Mutating an antibody Fv against ribonuclease VapC

The surface this Fv covers on ribonuclease VapC is made of helices and adjoining loops, with hydrophobic side chains lying beside charged and polar ones. Every structure and binding outcome here is computed, not measured.

Target: MILADTSIWIDYLAREDHALRTLLQQDKILVHPLLIGELAMGNLRNRANILGFLHELPFAAFVLNAEVLELLETHLLFGRGIGYIDAHLLASVRATAGASLWTRDRRLHDIATELGVAYTG

Starting Fv: VH: QVQLVQSGAEVRKPGASTKVSCKASGYTFTYSSNHWVRQAPGQGLEWMGIIYISSGSTTYAQKLQGRVTMTRDTSTSTVYMELSSLRSEDTAVYYCARVYGYDAYTNEFNEYWGQGTLVTVSS VL: QSVLTQPSSVSGTPGQRVTISCSGSSSNFRDYRVNWYQQLPGTAPKLLIYGNRYRPSGVPDRFSGSKSGTSASLAISGLQSEDEADYYCAATEFFSGVLVFGGGTKLTVL

In silico complex, binder last:
Amino acid sequence: MILADTSIWIDYLAREDHALRTLLQQDKILVHPLLIGELAMGNLRNRANILGFLHELPFAAFVLNAEVLELLETHLLFGRGIGYIDAHLLASVRATAGASLWTRDRRLHDIATELGVAYTG
Amino acid sequence: QVQLVQSGAEVRKPGASTKVSCKASGYTFTYSSNHWVRQAPGQGLEWMGIIYISSGSTTYAQKLQGRVTMTRDTSTSTVYMELSSLRSEDTAVYYCARVYGYDAYTNEFNEYWGQGTLVTVSS
Amino acid sequence: QSVLTQPSSVSGTPGQRVTISCSGSSSNFRDYRVNWYQQLPGTAPKLLIYGNRYRPSGVPDRFSGSKSGTSASLAISGLQSEDEADYYCAATEFFSGVLVFGGGTKLTVL
Repeated sequence: MILADTSIWIDYLAREDHALRTLLQQDKILVHPLLIGELAMGNLRNRANILGFLHELPFAAFVLNAEVLELLETHLLFGRGIGYIDAHLLASVRATAGASLWTRDRRLHDIATELGVAYTG
Repeated sequence: QVQLVQSGAEVRKPGASTKVSCKASGYTFTYSSNHWVRQAPGQGLEWMGIIYISSGSTTYAQKLQGRVTMTRDTSTSTVYMELSSLRSEDTAVYYCARVYGYDAYTNEFNEYWGQGTLVTVSS
Repeated sequence: QSVLTQPSSVSGTPGQRVTISCSGSSSNFRDYRVNWYQQLPGTAPKLLIYGNRYRPSGVPDRFSGSKSGTSASLAISGLQSEDEADYYCAATEFFSGVLVFGGGTKLTVL
């Protein structure tokens, strides 16, 4: 199962022919509440239907805020140019068996690789 | 506990309107959406439309465009379906259903259905 | 709107595995997510399978869903007499907001 971040979803929503579509067709995509919230901050075309569809996808494991803060400290993720939502996505993917994180952000991808959860496909 | 309680059975004449209510409890109403589905006697399920509760945005079945209106009242956690210009073929049990999805309040992926409302259109 | 085709009836004996098919007529059926519903006489439908293959809480694992090409399938293993019901597939195209039901399948347990 693959959690695609906001950067991947924005690319897909801007065009039809994207690798995310194939993974959606194959039932391989997870979502996250904070990912949905971040997408909802944008000017979405077909807003209600897109947000409705996202809520119907399977979710990555929920991780408490305190657990995300612990991850930041134990793995020294602070000051590396990722956002707090990115840290939540990393934590949730780590807590979801067989899950990986897909991103276009090199800094987030490098951290996901160090944590053993980067999607490389 | 999640419940969807619908208004009672109705008898209407052709050309009239009906408005069915569906009161929700036990989940996060404002961050959800509802289908309306009907079933004529001895027939299959027919989708009527969806309402997204937070925005009030709707999508209706094409064959019902212009006759169906779905609304909500967030202060009473109630969804409404109104069907106008009733015909005998509109005789059916009308169901509301909370669209399947994740609910942070219940921490579950489930879909919930009301008990159904029989609307009979007879002259 | 897409049309979903189901067999009108299927039958099986207790302990056997039965499958119910759901075929789409649309060329973009790959962009559809398929749900399965069970309806006992005189009751509201109950969701058995969502998103092609996932089970909600409380649905036994003897119910399974799959989707391939232009068709989807519900499988019921270890068939029981209480599984005798009407079964509906329903599908939603990505981002459409539109749900389409199949015609329904009556399952008889012999």

Numbering runs sequentially along each chain. The prefixes H: and L: mark the binder's heavy and light chains, and unprefixed residues belong to the target. At the start, the light chain lies over Y12, L13, R21, Q25, D27 and F53, while the heavy chain reaches A48, N49, E56, P58 and F59. Each variant is compared with the parent, the best design so far.

1. In which direction does H:S57E/L:D31T/L:G51R move binding? Prediction: sharply downward. In the parent, L:D31 in CDR-L1 forms a salt bridge with R21 and hydrogen-bonds to Q25, while H:S57 only grazes A48 and L:G51 grazes D27. The variant cannot be placed reliably. Threonine lacks the charge to pair with R21, and arginine may crowd a space that suits glycine.

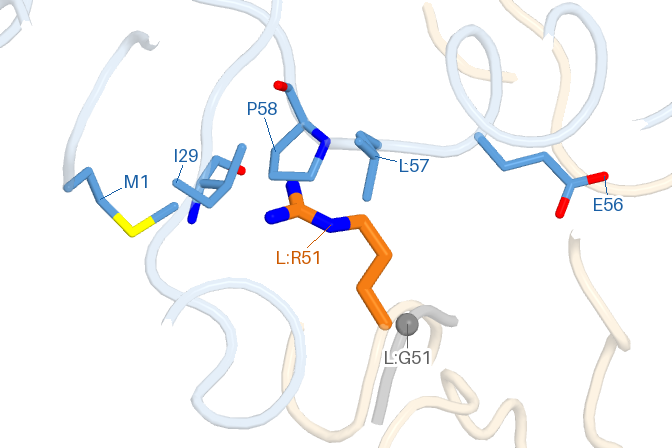
L:G51R near E56, L57 and P58, with the variant laid onto the parent's pose, the old side chain gray, the new one orange and target residues blue. Throughout, dashed lines are the polar contacts of just the one model drawn; the discussion ignores those that don't recur across predictions.

2. Is binding enhanced by L:R33S/L:Y54V? Prediction: no, greatly diminished. L:R33 in CDR-L1 pairs with D27 and lies against F53 and L57. L:Y54 in CDR-L2 touches P58 and hydrogen-bonds to the D27 backbone. No dependable pose emerges, plausibly because serine and valine lack the reach for these contacts.

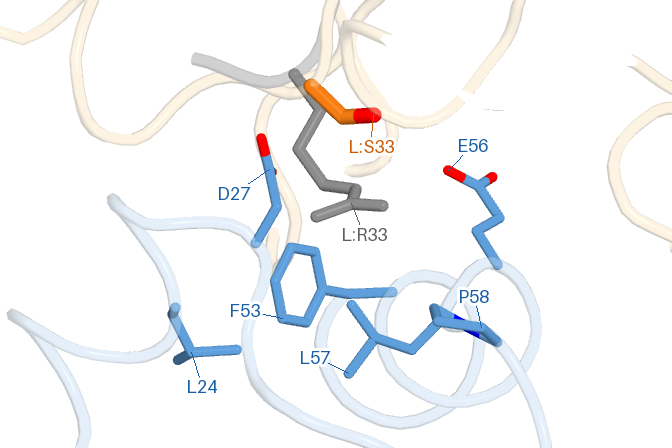
L:R33S near D27, F53 and L57, with the variant laid onto the parent's pose.

3. What is H:V99N/H:Y100D/L:N52H likely to do to binding? Prediction: diminish it severely. In CDR-H3, H:V99 rests against E56 and H:Y100 brushes it, while L:N52 hydrogen-bonds to D27. The variant's position is unresolved. Aspartate might repel E56, and histidine may not reproduce asparagine's bonding geometry.

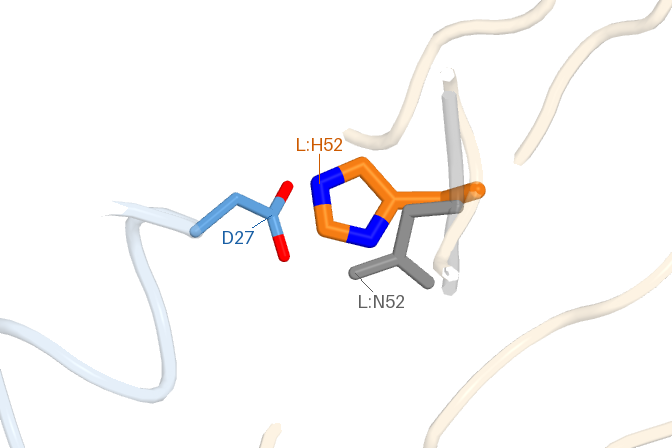
L:N52H beside D27, with the variant laid onto the parent's pose.

4. Does L:R30T/L:G97Y weaken or strengthen the grip? Prediction: weakens it greatly. L:R30 leans on Q25, and L:G97 in CDR-L3 just reaches N49. With no trustworthy pose, we can only infer that threonine falls short of Q25 or that tyrosine crowds the loop.

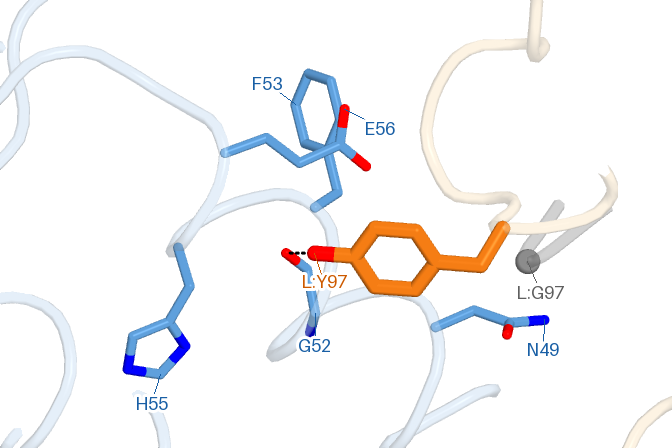
L:G97Y near N49, G52 and F53.

5. After H:S57G/L:S96N, does binding go down? Prediction: yes, it goes down. Glycine in CDR-H2 gives up the slight contact with A48. L:N96 keeps the hydrogen bond that L:S96 makes to N49, as it can because that bond uses the binder's backbone. So small a change in contacts leaves the decline largely unexplained.

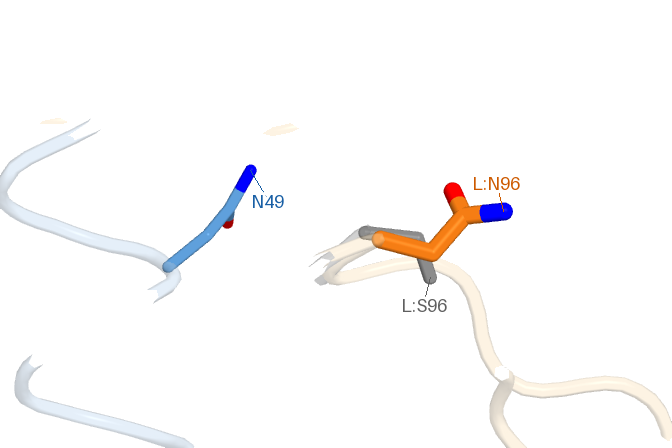
L:S96N beside N49.

6. Is binding preserved, improved or reduced following H:Y102F/H:A104P? Prediction: greatly improved, and this variant becomes the parent. In CDR-H3, H:Y102 touches only F59, whereas H:F102 lies along E56, L57, P58 and F59 and makes a backbone-to-backbone hydrogen bond with H55. H:P104 meets P33 and F59, where alanine has no lasting contact.

Elsewhere, H:Y31 gains L51, H:Y105 gains F62, and H:N107 bonds to the F59 backbone, while H:F109 leaves F59, L:R33 leaves L57 and L:Y54 leaves P58. Proline may stiffen the loop in a shape that fits this largely nonpolar patch, though neither mutation is tested alone.

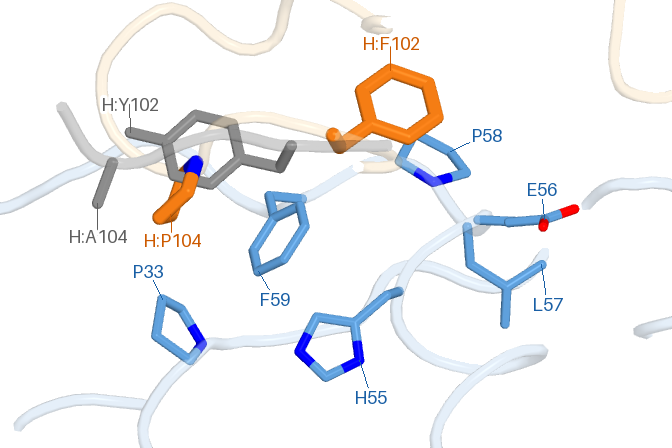
H:Y102F and H:A104P with P33 and the stretch from H55 to F59.

7. Which way does binding move with H:Y31H/H:P104F/L:F94Y? Prediction: steeply downward. H:Y31 in CDR-H1 covers L51, G52 and H55 and bonds to the backbones of A48 and G52. H:P104 sits on P33 and F59, and L:F94 in CDR-L3 nestles among L24, Q25 and F53. The variant finds no convincing placement. Histidine shortens the reach, phenylalanine removes proline's constraint, and tyrosine adds a hydroxyl to a partly greasy site; any could contribute.

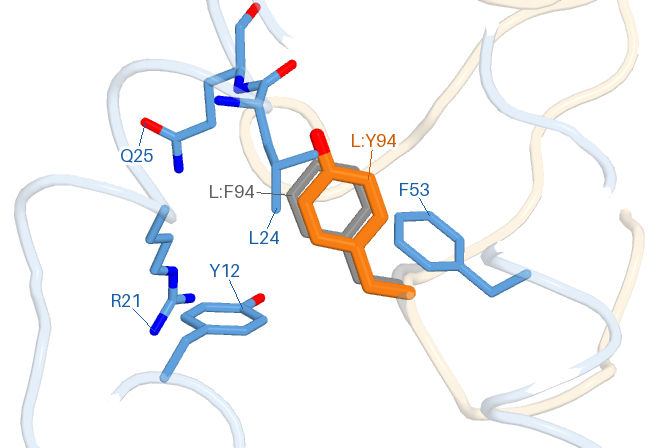
L:F94Y among Y12, R21, L24, Q25 and F53.

8. Does H:Y52P/L:R33K/L:G51L enhance binding? Prediction: no, it is much diminished. Proline in CDR-H2 keeps A48 but loses tyrosine's contact and hydrogen bond with N49. L:K33, although still positive, holds neither D27 nor F53, which suggests that arginine's length and flat guanidinium group matter. L:L51 brushes E56, L57 and P58 as well as D27, and L:F94 slips off Q25.

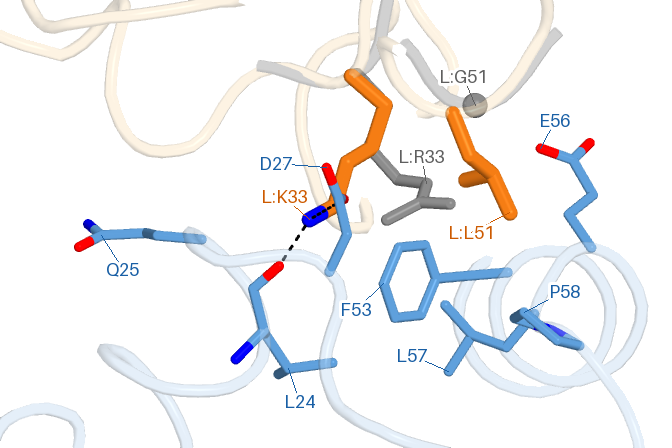
L:R33K and L:G51L near D27, F53, E56, L57 and P58.

9. What should we expect from H:Y52R/L:F94R? Prediction: much weaker binding. The rings that rest on A48 and N49 and on L24, Q25 and F53 both become flexible, charged chains, and no reliable pose results. Neither set of contacts offers arginine an acidic partner, so burying it is probably costly.

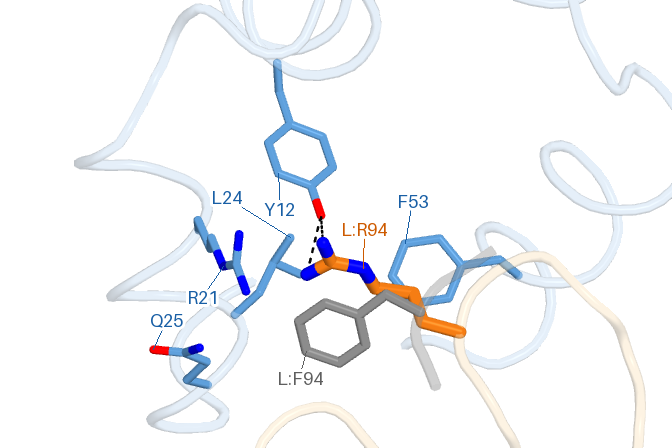
L:F94R among Y12, R21, L24, Q25 and F53.

10. Does H:Y52R/L:F95W loosen or tighten the hold? Prediction: loosens it greatly. L:F95 in CDR-L3 fills a hydrophobic site formed by Y12, L13, I50 and F53, while its backbone bonds to N46. The variant's placement is uncertain. Tryptophan may be too large, but H:Y52R again removes the tyrosine beside N49 and could account for the decline itself.

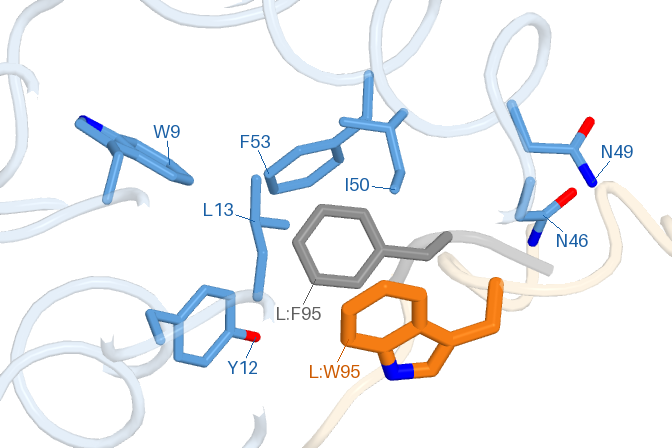
L:F95W near W9, Y12, L13, I50 and F53.

11. Does binding fall after H:S57M/H:N107F/L:F94N? Prediction: yes, a long way. H:N107 in CDR-H3 touches F59 and hydrogen-bonds to its backbone, a bond that a phenylalanine side chain cannot make. Asparagine offers L24 and F53 less nonpolar surface than L:F94, and methionine adds bulk near A48. These remain possible causes, since the complex cannot be modelled dependably.

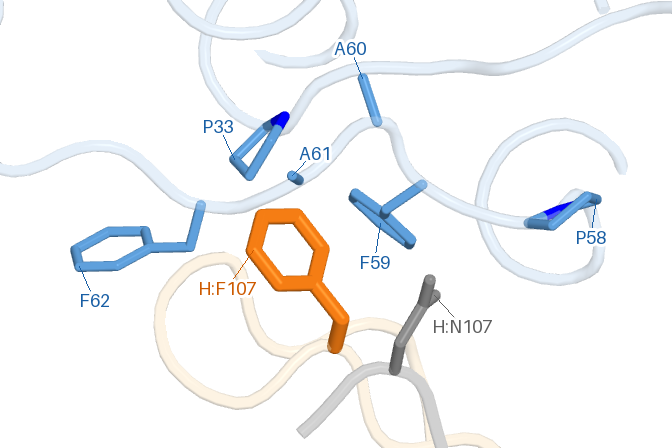
H:N107F near P58, F59 and F62, with the variant laid onto the parent's pose.

12. Does H:F29I/H:N110R preserve, improve or reduce binding? Prediction: improves it, and both mutations are carried forward. Neither position, in CDR-H1 and CDR-H3 respectively, touches the target consistently before or after. The contacts do not explain the gain, though an indirect effect on loop shape is possible.

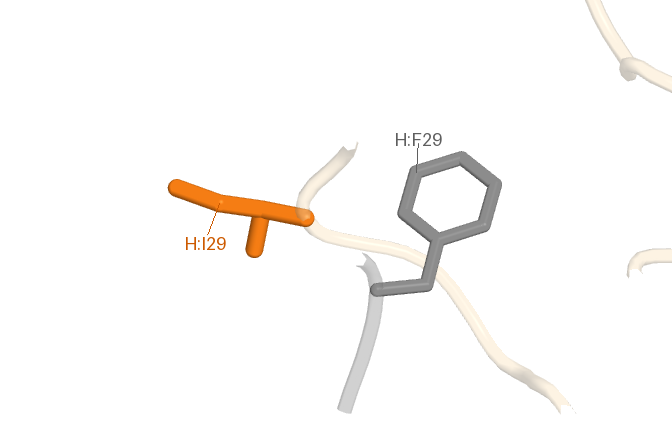
H:F29I, with no target residue close enough to be drawn.

13. In which direction does H:S57T/H:G101Y/H:Y105L take binding? Prediction: far downward. Threonine sits more closely on A48, H:Y101 covers G52 and H55 where glycine only skims H55, and L:Y54 regains P58. However, H:L105 loses tyrosine's contact with F62, H:Y31 leaves G52, and H:F102 loses both E56 and its backbone bond with H55. The added ring may push CDR-H3 out of register, outweighing the new contacts.

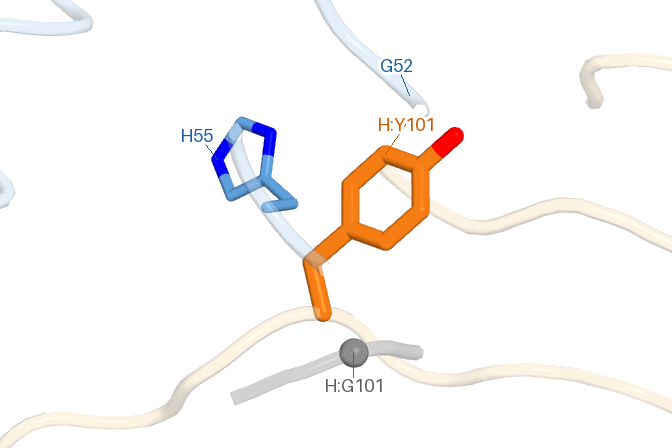
H:G101Y beside G52 and H55, with the parent laid onto the variant's pose.

14. Is binding enhanced by H:S57D/H:F102R/L:Y54D? Prediction: yes, enhanced, making this the new parent. H:R102 keeps the backbone bond with H55 and the contacts from E56 to F59, and adds a hydrogen bond to the E56 backbone. Arginine's long chain can plausibly replace the ring while offering polar groups. H:D57 settles against A48, L:D54 gives up tyrosine's faint contacts with M1 and D27, and H:Y31 leaves G52. The credit cannot be divided among the mutations.

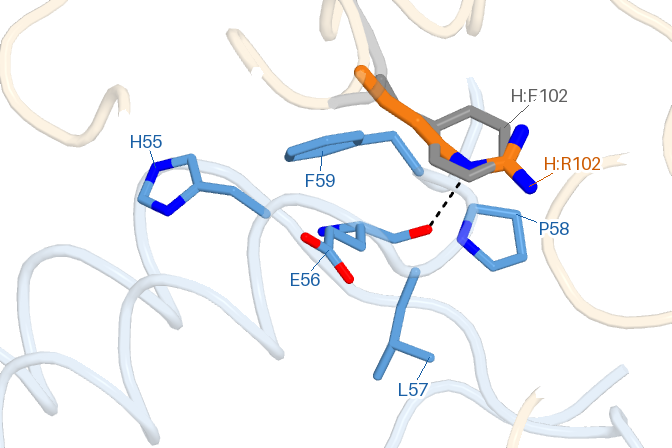
H:F102R along H55, E56, L57, P58 and F59.

15. What is H:T59A/H:R102H likely to do to binding? Prediction: diminish it. Histidine keeps the bonds to the H55 and E56 backbones and adds one to the L57 backbone, but no longer rests against E56. Alanine in CDR-H2 loses threonine's glancing contact with N49. The lost packing may count for more than the added hydrogen bond.

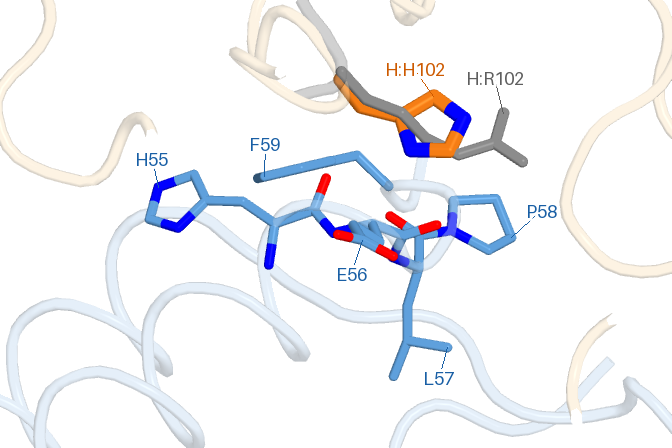
H:R102H along H55, E56, L57, P58 and F59.

16. Does H:Y52W/H:R102Y/L:R30G weaken or strengthen the grip? Prediction: weakens it greatly. Tryptophan keeps A48 and the N49 hydrogen bond and also reaches G52. H:Y102 retains the H55 bond and the contacts from E56 to F59, but lacks the bond to the E56 backbone. L:G30 scarcely reaches Q25, and L:F95 loses a contact with W9, while L:R53 moves against D27. The losses may add up, but no single cause stands out.

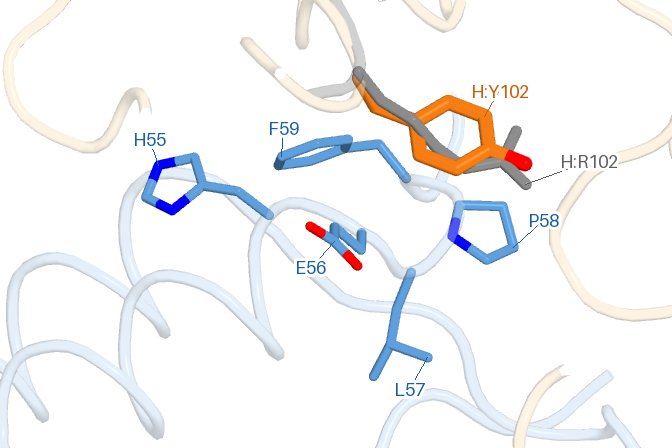
H:R102Y along H55, E56, L57, P58 and F59.

The best design overall is variant 14, which differs from the start by H:F29I/H:S57D/H:Y102R/H:A104P/H:N110R/L:Y54D. It is predicted to bind far better than the starting Fv, and its interface is modelled with confidence.

Final Fv: VH: QVQLVQSGAEVRKPGASTKVSCKASGYTITYSSNHWVRQAPGQGLEWMGIIYISSGDTTYAQKLQGRVTMTRDTSTSTVYMELSSLRSEDTAVYYCARVYGRDPYTNEFREYWGQGTLVTVSS VL: QSVLTQPSSVSGTPGQRVTISCSGSSSNFRDYRVNWYQQLPGTAPKLLIYGNRDRPSGVPDRFSGSKSGTSASLAISGLQSEDEADYYCAATEFFSGVLVFGGGTKLTVL

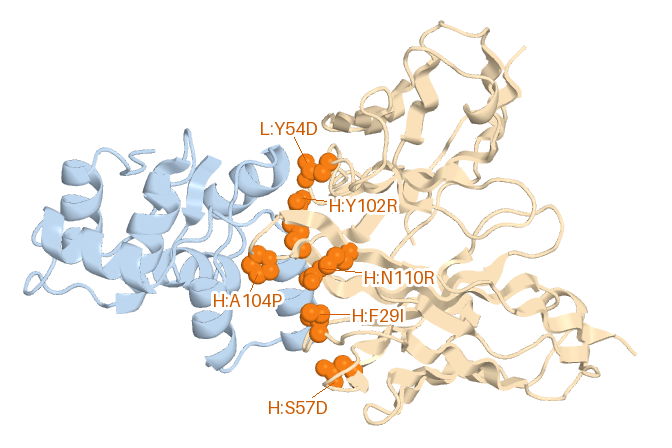
The whole final complex, with the target pale blue, the binder pale orange and the side chains that differ from the start as orange spheres.

What, then, does this target want? The predictions favor a CDR-H3 that follows the stretch from H55 to F62, with arginine at H:102 for packing and backbone hydrogen bonds, proline at H:104 against P33 and F59, tyrosine at H:105 on F62, and asparagine at H:107 for the F59 backbone. They also favor tyrosines at H:31, over L51 and H55, and at H:52, beside A48 and N49.

On the light chain, the favored design keeps phenylalanines at L:94 and L:95 in the hydrophobic patch around F53. Charges are matched next to it: L:D31 pairs with R21, and L:R33 and L:R53 pair with D27, assisted by a hydrogen bond from L:N52. L:R30 rests on Q25.

The predictions disfavor variants that break these pairs, replace L:F94 or H:Y52, or put bulk on the glycines at L:51, L:97 and H:101. Every variant combines mutations, so these preferences are inferences rather than isolated effects.